Swapping side chains on a minibinder against a phage membrane lipoprotein

A tyrosine stands out at one end of this site, where the starting binder met it with two helices and the loop between them. It belongs to a membrane lipoprotein from unclassified Caudoviricetes, and the binder was a three-helix protein of 70 residues. All the structures here were predicted, and every outcome was computed at the modelled interface rather than measured.

Target sequence: MKTKLLLIAALLSSPTVQADKFTLDSEVCEYYGTLTLLTLEYKKRGLPFDGLMKYMTADNVNVAGYEIYVVAASAYNTNSVYLNGVEIAIDEDVERNVVNHCMIGRTAE

Starting binder: DEDEEVEELIDQFVELLEAAVDFLEAIHEGGDPTSKDRFNEFLKQLNELMSKIPDEHRDIFTKKLKEFLQ

This is the structural model for those sequences.
Amino acid sequence: MKTKLLLIAALLSSPTVQADKFTLDSEVCEYYGTLTLLTLEYKKRGLPFDGLMKYMTADNVNVAGYEIYVVAASAYNTNSVYLNGVEIAIDEDVERNVVNHCMIGRTAE
Amino acid sequence: DEDEEVEELIDQFVELLEAAVDFLEAIHEGGDPTSKDRFNEFLKQLNELMSKIPDEHRDIFTKKLKEFLQ
Repeated sequence: MKTKLLLIAALLSSPTVQADKFTLDSEVCEYYGTLTLLTLEYKKRGLPFDGLMKYMTADNVNVAGYEIYVVAASAYNTNSVYLNGVEIAIDEDVERNVVNHCMIGRTAE
Repeated sequence: DEDEEVEELIDQFVELLEAAVDFLEAIHEGGDPTSKDRFNEFLKQLNELMSKIPDEHRDIFTKKLKEFLQ
């Protein structure tokens, strides 16, 4: 049994997951913020987008691979990050804005 | 003081971010079977550093990031 894969599934099916939901949401949302910054620096160096996506994986965080792609692709190809259907302008506050918007959406559940 | 400690954490974050992208640059045309795990370890370490920066000091982060992204 691979505890890394089962930990994510167990947290979703465990009564203690509700006590830890804020922590899990914070980790996910901070991941999107970090991904945004990393993608912008990767783009600044002129590196091809496919090279970034080759190494991205949902295995490390509780996020859907589609959402990882949308965040990175929007940051790389446009002037905005798209997260959960919302456009977040790329400026000096983008990391904070991505995290905050992500948390607002997740805590509304 | 506390501002200097936060600036050190932010400097560590920027250095680690640069290292993560240096790694991607080195392997963007092809890595090896460990490349995915090694890159994801960079992401975990970046998130750990970010979690240590208090929200009240994010203005310091924004200033440093603006200089970095220039």

That tyrosine is the target's Y55. Binder helix 1 also lay across target L37, L38, Y42 and R45, helix 2 reached target Y31 and T34, and helix 3 met the target's acidic E92, D93 and E95. Each variant was made from the current lead, initially the starting binder, and compared with it. Swaps always name binder residues.

A20R replaced a helix 1 alanine that only grazed target L38. Computed binding went down sharply, and the binder could not be placed with confidence. Arginine was probably too long and too polar for a spot beside a leucine.

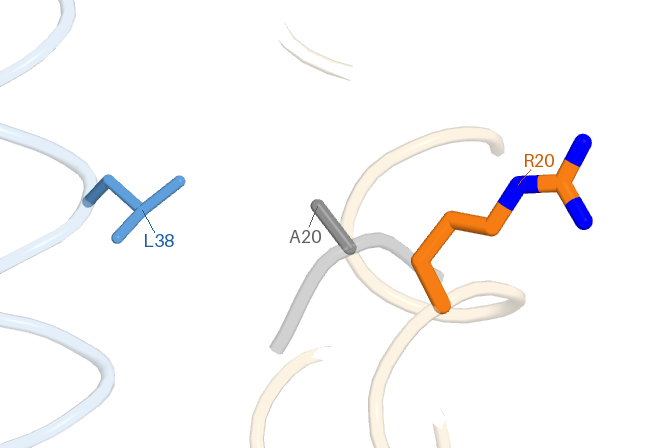
A20R overlaid on the earlier pose, with the old side chain gray, the new one orange and target L38 blue. Throughout, dashed lines are the polar contacts of just the one model drawn; the description keeps to bonds found in a majority of the models.

G30S, N40R and L69V changed lightly engaged positions: the loop glycine near target K54 and Y55, the helix 2 asparagine near target Y55, T57 and N60, and the helix 3 leucine near target K44. The variant was predicted to bind more weakly. No reliable pose emerged to suggest which swap was responsible.

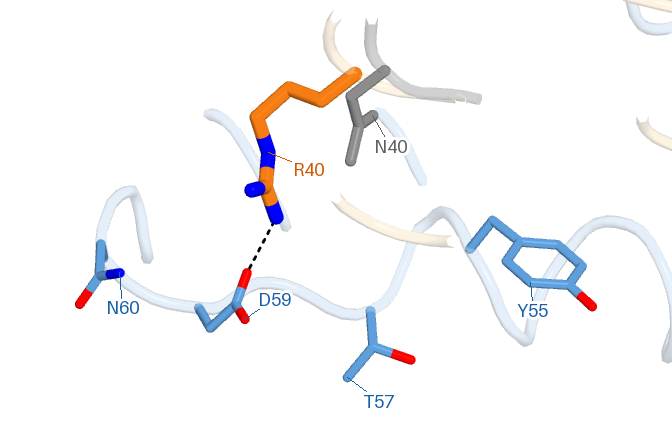
N40R with target Y55, T57, D59 and N60.

D59L, T62M and F68Y all fell on helix 3. D59 had brushed target R96, T62 had touched target E92 and hydrogen-bonded to D93, and F68 had rested on target E41 with a backbone hydrogen bond to K44. Together they were expected to hurt badly. The pose was uncertain, so losing the threonine hydroxyl is only one possible cause.

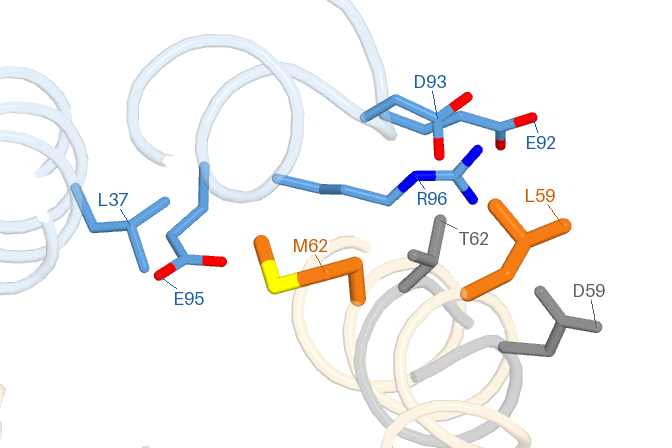
T62M and D59L with target E92, D93, E95 and R96.

L43A shortened a helix 2 leucine seated against target Y31 and M56. This was predicted to diminish binding. Alanine hardly reached Y31 and lost M56, probably leaving a hydrophobic gap that a new contact between binder L46 and target L38 could not offset.

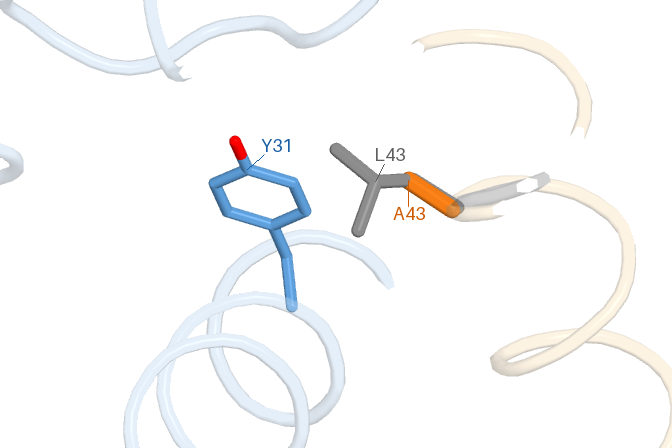
L43A beside target Y31, with the old binder overlaid on the new pose.

L24M exchanged a helix 1 leucine lying against target Y42 and Y55. Computed binding went up, and this became the current lead. Methionine kept those partners and added target L38 and L52, suggesting that a longer, unbranched chain fitted the hydrophobic patch better. Binder H28 also gained a backbone hydrogen bond to target K54, although some nearby contacts with Y55 were lost.

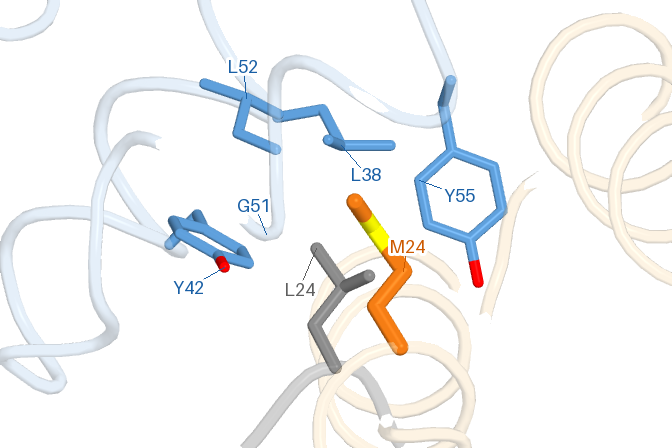
L24M among target L38, Y42, G51, L52 and Y55.

I27E, K44R and T62A came together. In helix 1, I27 now only skimmed target Y55; binder K44 in helix 2 had no steady partner; and T62 still met target E92 and D93. Predicted binding stayed about level. The glutamate made a backbone hydrogen bond to target K54, while alanine kept E92 but lost the D93 bond, which was perhaps dispensable or compensated for.

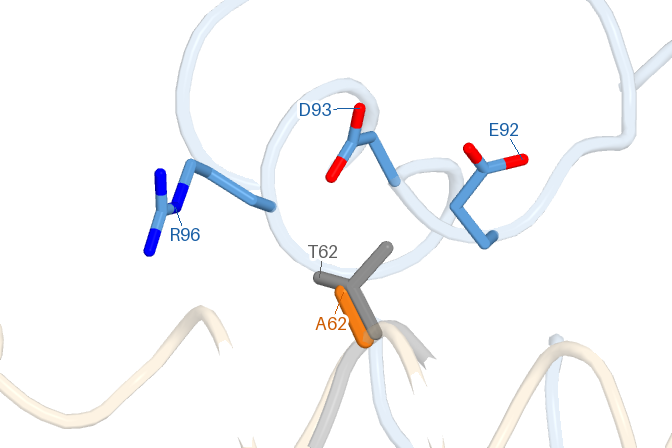
T62A with target E92, D93 and R96.

A20F, F39Y and F68A altered the alanine near target L38, a helix 2 phenylalanine against target L38, Y55 and M56, and the phenylalanine at target E41 and K44. The combination was predicted to bind far more weakly and gave no trustworthy pose. Both enlargements of A20 thus accompanied large losses, hinting at limited room, though the other swaps may have contributed here.

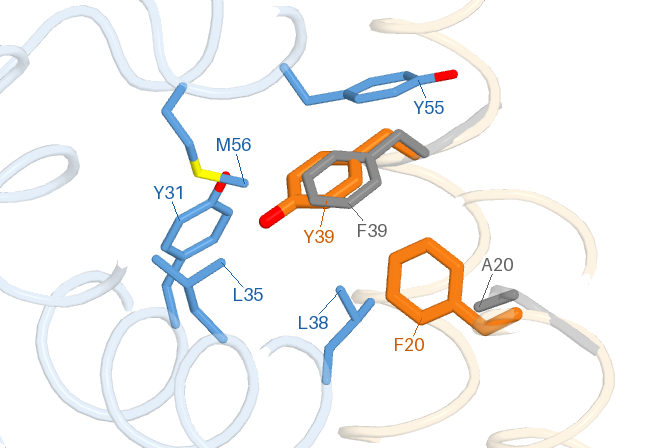
F39Y and A20F overlaid on the earlier pose, with target Y31, L38, Y55 and M56.

F39V, N47V and M50R reworked helix 2, where F39 touched target L38, Y55 and M56, N47 touched target E30 and hydrogen-bonded to T34, and M50 leaned on target E95. The set was predicted to boost binding and joined L24M in the current lead. V39 retained only Y55, but V47 nestled among target F22, E27, E30 and Y31, and R50 contacted target E30 and formed a salt bridge with E95. Broader packing and a positive charge beside acidic residues are plausible reasons, but no swap was tested alone.

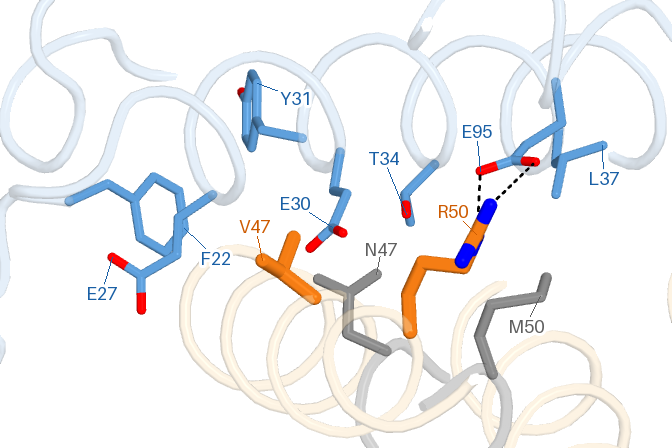
N47V and M50R with target F22, E27, E30, Y31, T34 and E95.

I27E, E41S and R58Y spanned all three helices. I27 now lay against target Y55 with a backbone hydrogen bond to it, binder E41 had no regular contact, and R58 pressed against the similarly charged target R96. Computed binding hardly moved. Tyrosine stayed on R96 without the charge, serine grazed target S14, and glutamate barely reached Y55. Any relief from repulsion may have been cancelled by contacts lost around the binder's loop.

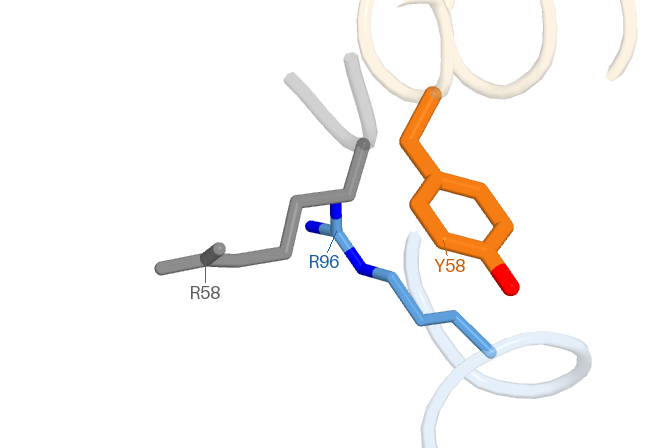
R58Y beside target R96.

E29P replaced a loop glutamate in glancing contact with target K54. The swap was expected to hurt. Proline only brushed target G51, K54 and Y55, and binder I27 and G31 lost their backbone hydrogen bonds to Y55. Its rigid ring probably distorted the turn.

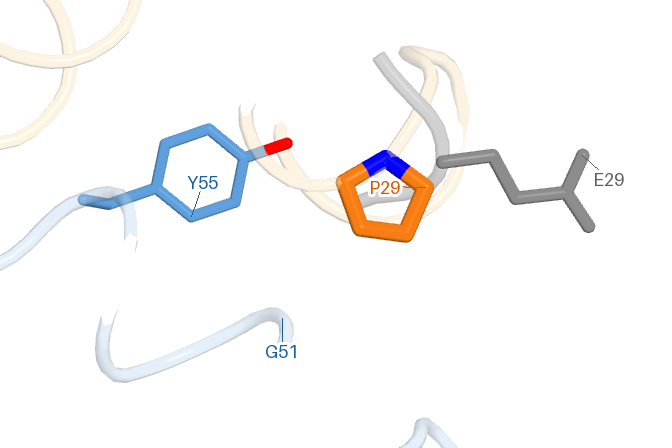
E29P near target G51 and Y55.

L46D put an acid in place of a helix 2 leucine resting on target T34. Computed binding fell. Aspartate still touched T34, so the cost may have come from partly burying a charge or weakening the helix. Farther away, binder H28 lost target L47 and P48.

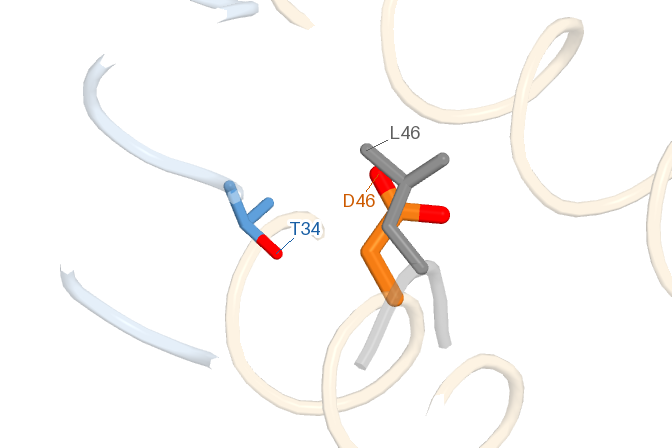
L46D beside target T34.

F13Q, D37L and R38I changed a helix 1 phenylalanine on target L37 and two helix 2 residues without steady target contacts. Weaker binding was predicted. The new leucine found target V17 and Q18 and the isoleucine found target L12, but glutamine held no lasting contact. Perhaps these peripheral gains could not repay the loss of the aromatic ring, though the effects cannot be separated.

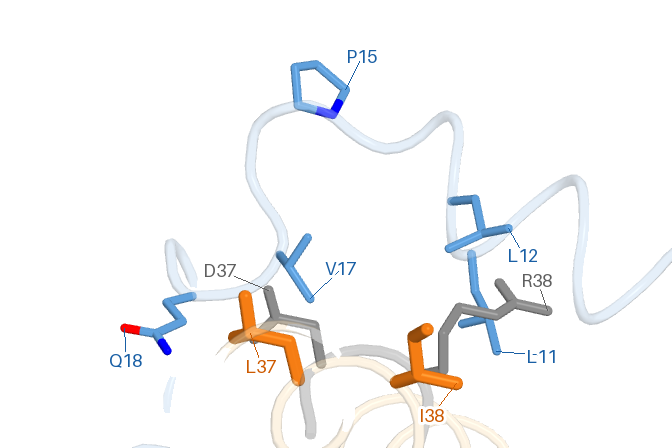
D37L and R38I with target L11, L12, P15, V17 and Q18.

D37Y changed that same unengaged aspartate by itself. It left computed binding essentially unchanged. Tyrosine lay against target T57 and D59 and hydrogen-bonded to the latter, while binder V39 lost target Y55. A hydrogen bond at the rim competes with water and may have added little.

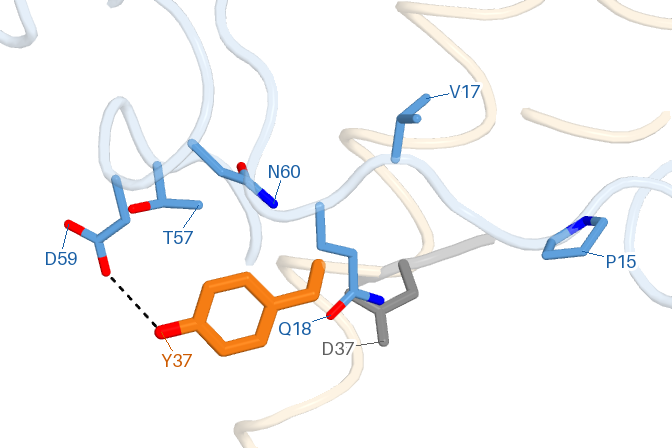
D37Y with target V17, Q18, T57, D59 and N60.

F61L trimmed a helix 3 phenylalanine that leaned on target E95. The variant was predicted to bind about as tightly as the current lead. Leucine scarcely touched E95, suggesting that the ring contributed little there, or that new contacts with target L38 and L40 elsewhere made up the difference.

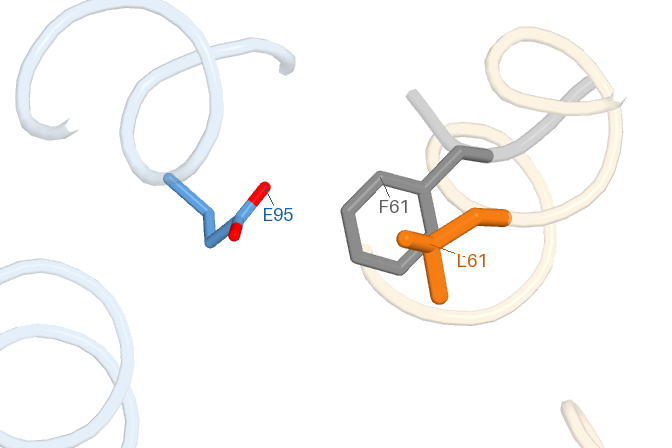
F61L beside target E95.

I27L moved the branch point of the isoleucine that had both packing and a backbone hydrogen bond with target Y55. Computed binding went down. Leucine only grazed Y55, and binder G31 lost its bond to that tyrosine. The variant with I27E, E41S and R58Y lost similar contacts without a net penalty, so contacts alone do not explain this result.

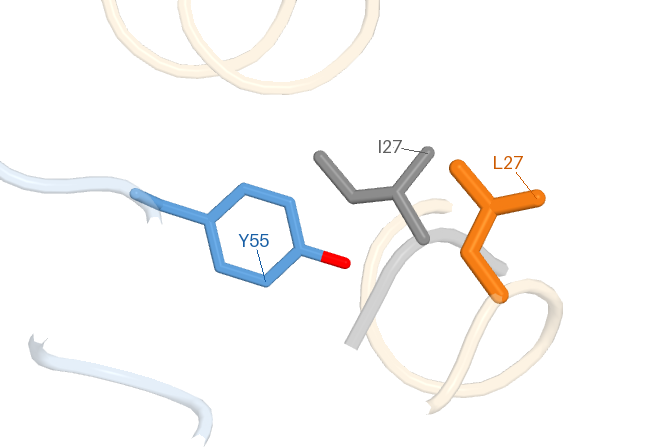
I27L beside target Y55.

V21W, E29Q and S35V replaced a helix 1 valine surrounded by target L38, E41, Y42 and R45, the loop glutamate near target K54, and a helix 2 serine on target Y55. They were predicted to diminish binding greatly, and no dependable pose was found. Crowding by tryptophan in the valine's snug seat is the likeliest cause, although it was not isolated.

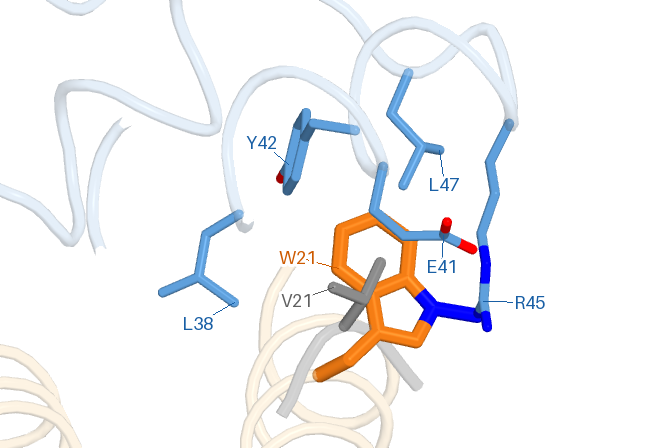
V21W among target L38, E41, Y42, R45 and L47.

T62R replaced the threonine that touched target E92 and hydrogen-bonded to D93. This variant was predicted to bind more weakly. Arginine did form a salt bridge with D93, but the pose shifted, bringing binder E18 close to the like-charged target E41 and breaking the bond from binder G31 to target Y55. Accommodating the longer chain apparently cost more than the charge pair returned.

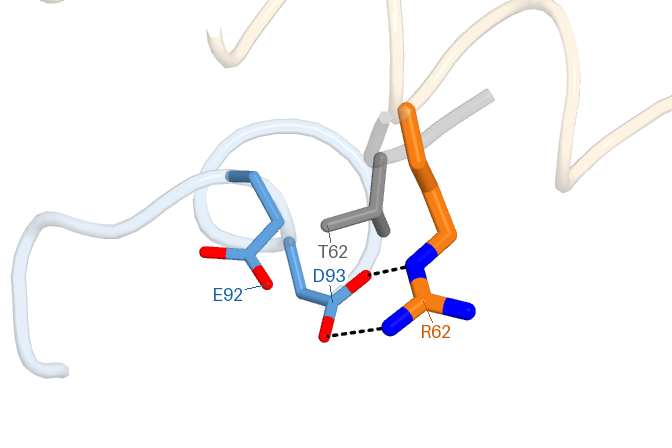
T62R with target E92 and D93.

K36L, V47L and L69M changed a helix 2 lysine against target Y55, the valine among target F22, E27, E30 and Y31, and a leucine with a backbone hydrogen bond to target K44. The trio was expected to hurt. The leucine at position 36 kept Y55 and methionine added target L40, but position 47 lost E27, binder S35 lost Y55, and binder F68 lost its bond to target K44. Valine may fit position 47 better, but the blame could be shared.

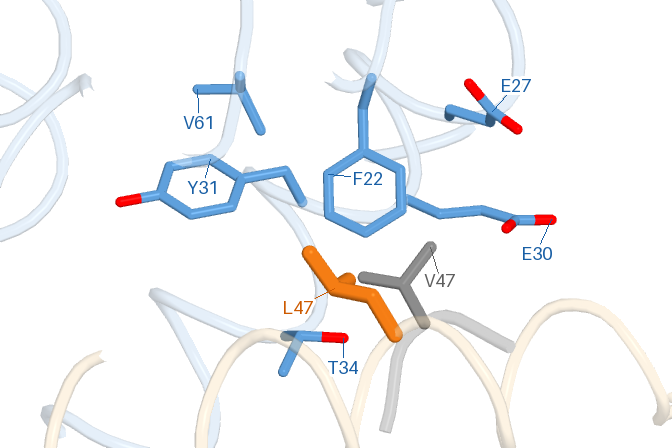
V47L with target F22, E27, E30, Y31 and T34.

The best design overall carried L24M, F39V, N47V and M50R. It had a confidently modelled interface and was predicted to bind far more tightly than the starting binder.

Final binder: DEDEEVEELIDQFVELLEAAVDFMEAIHEGGDPTSKDRVNEFLKQLVELRSKIPDEHRDIFTKKLKEFLQ

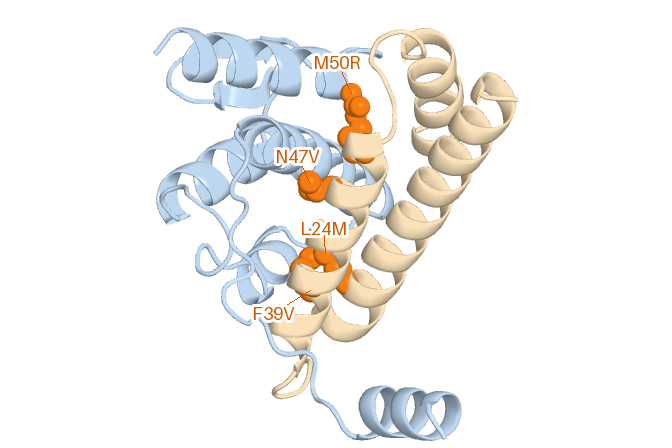
The whole final complex, with the target pale blue, the binder pale orange and side chains changed from the start as orange spheres.

For this target, the predictions favor a hydrophobic center with carefully sized side chains. On binder helix 1, that means flexible methionine at 24 against target L38, Y42 and L52, probably small residues at 20 and 21, and F13 and L17 covering target L37. On helix 2, it means leucines at 43 and 46, along with the jointly introduced valines at 39 and 47 and arginine at 50.

Around that center, the favored model pairs binder D22 and E25 with target R45, and binder K44, R50 and K66 with target D20, E95 and E92, respectively. It holds target Y55 with isoleucine at 27 and backbone hydrogen bonds around the loop. The predictions argue against bulk at binder positions 20 and probably 21, leucine at 27, proline at 29, alanine at 43, aspartate at 46 and arginine at 62. An added contact, even a salt bridge, has to be weighed against what it disturbs elsewhere.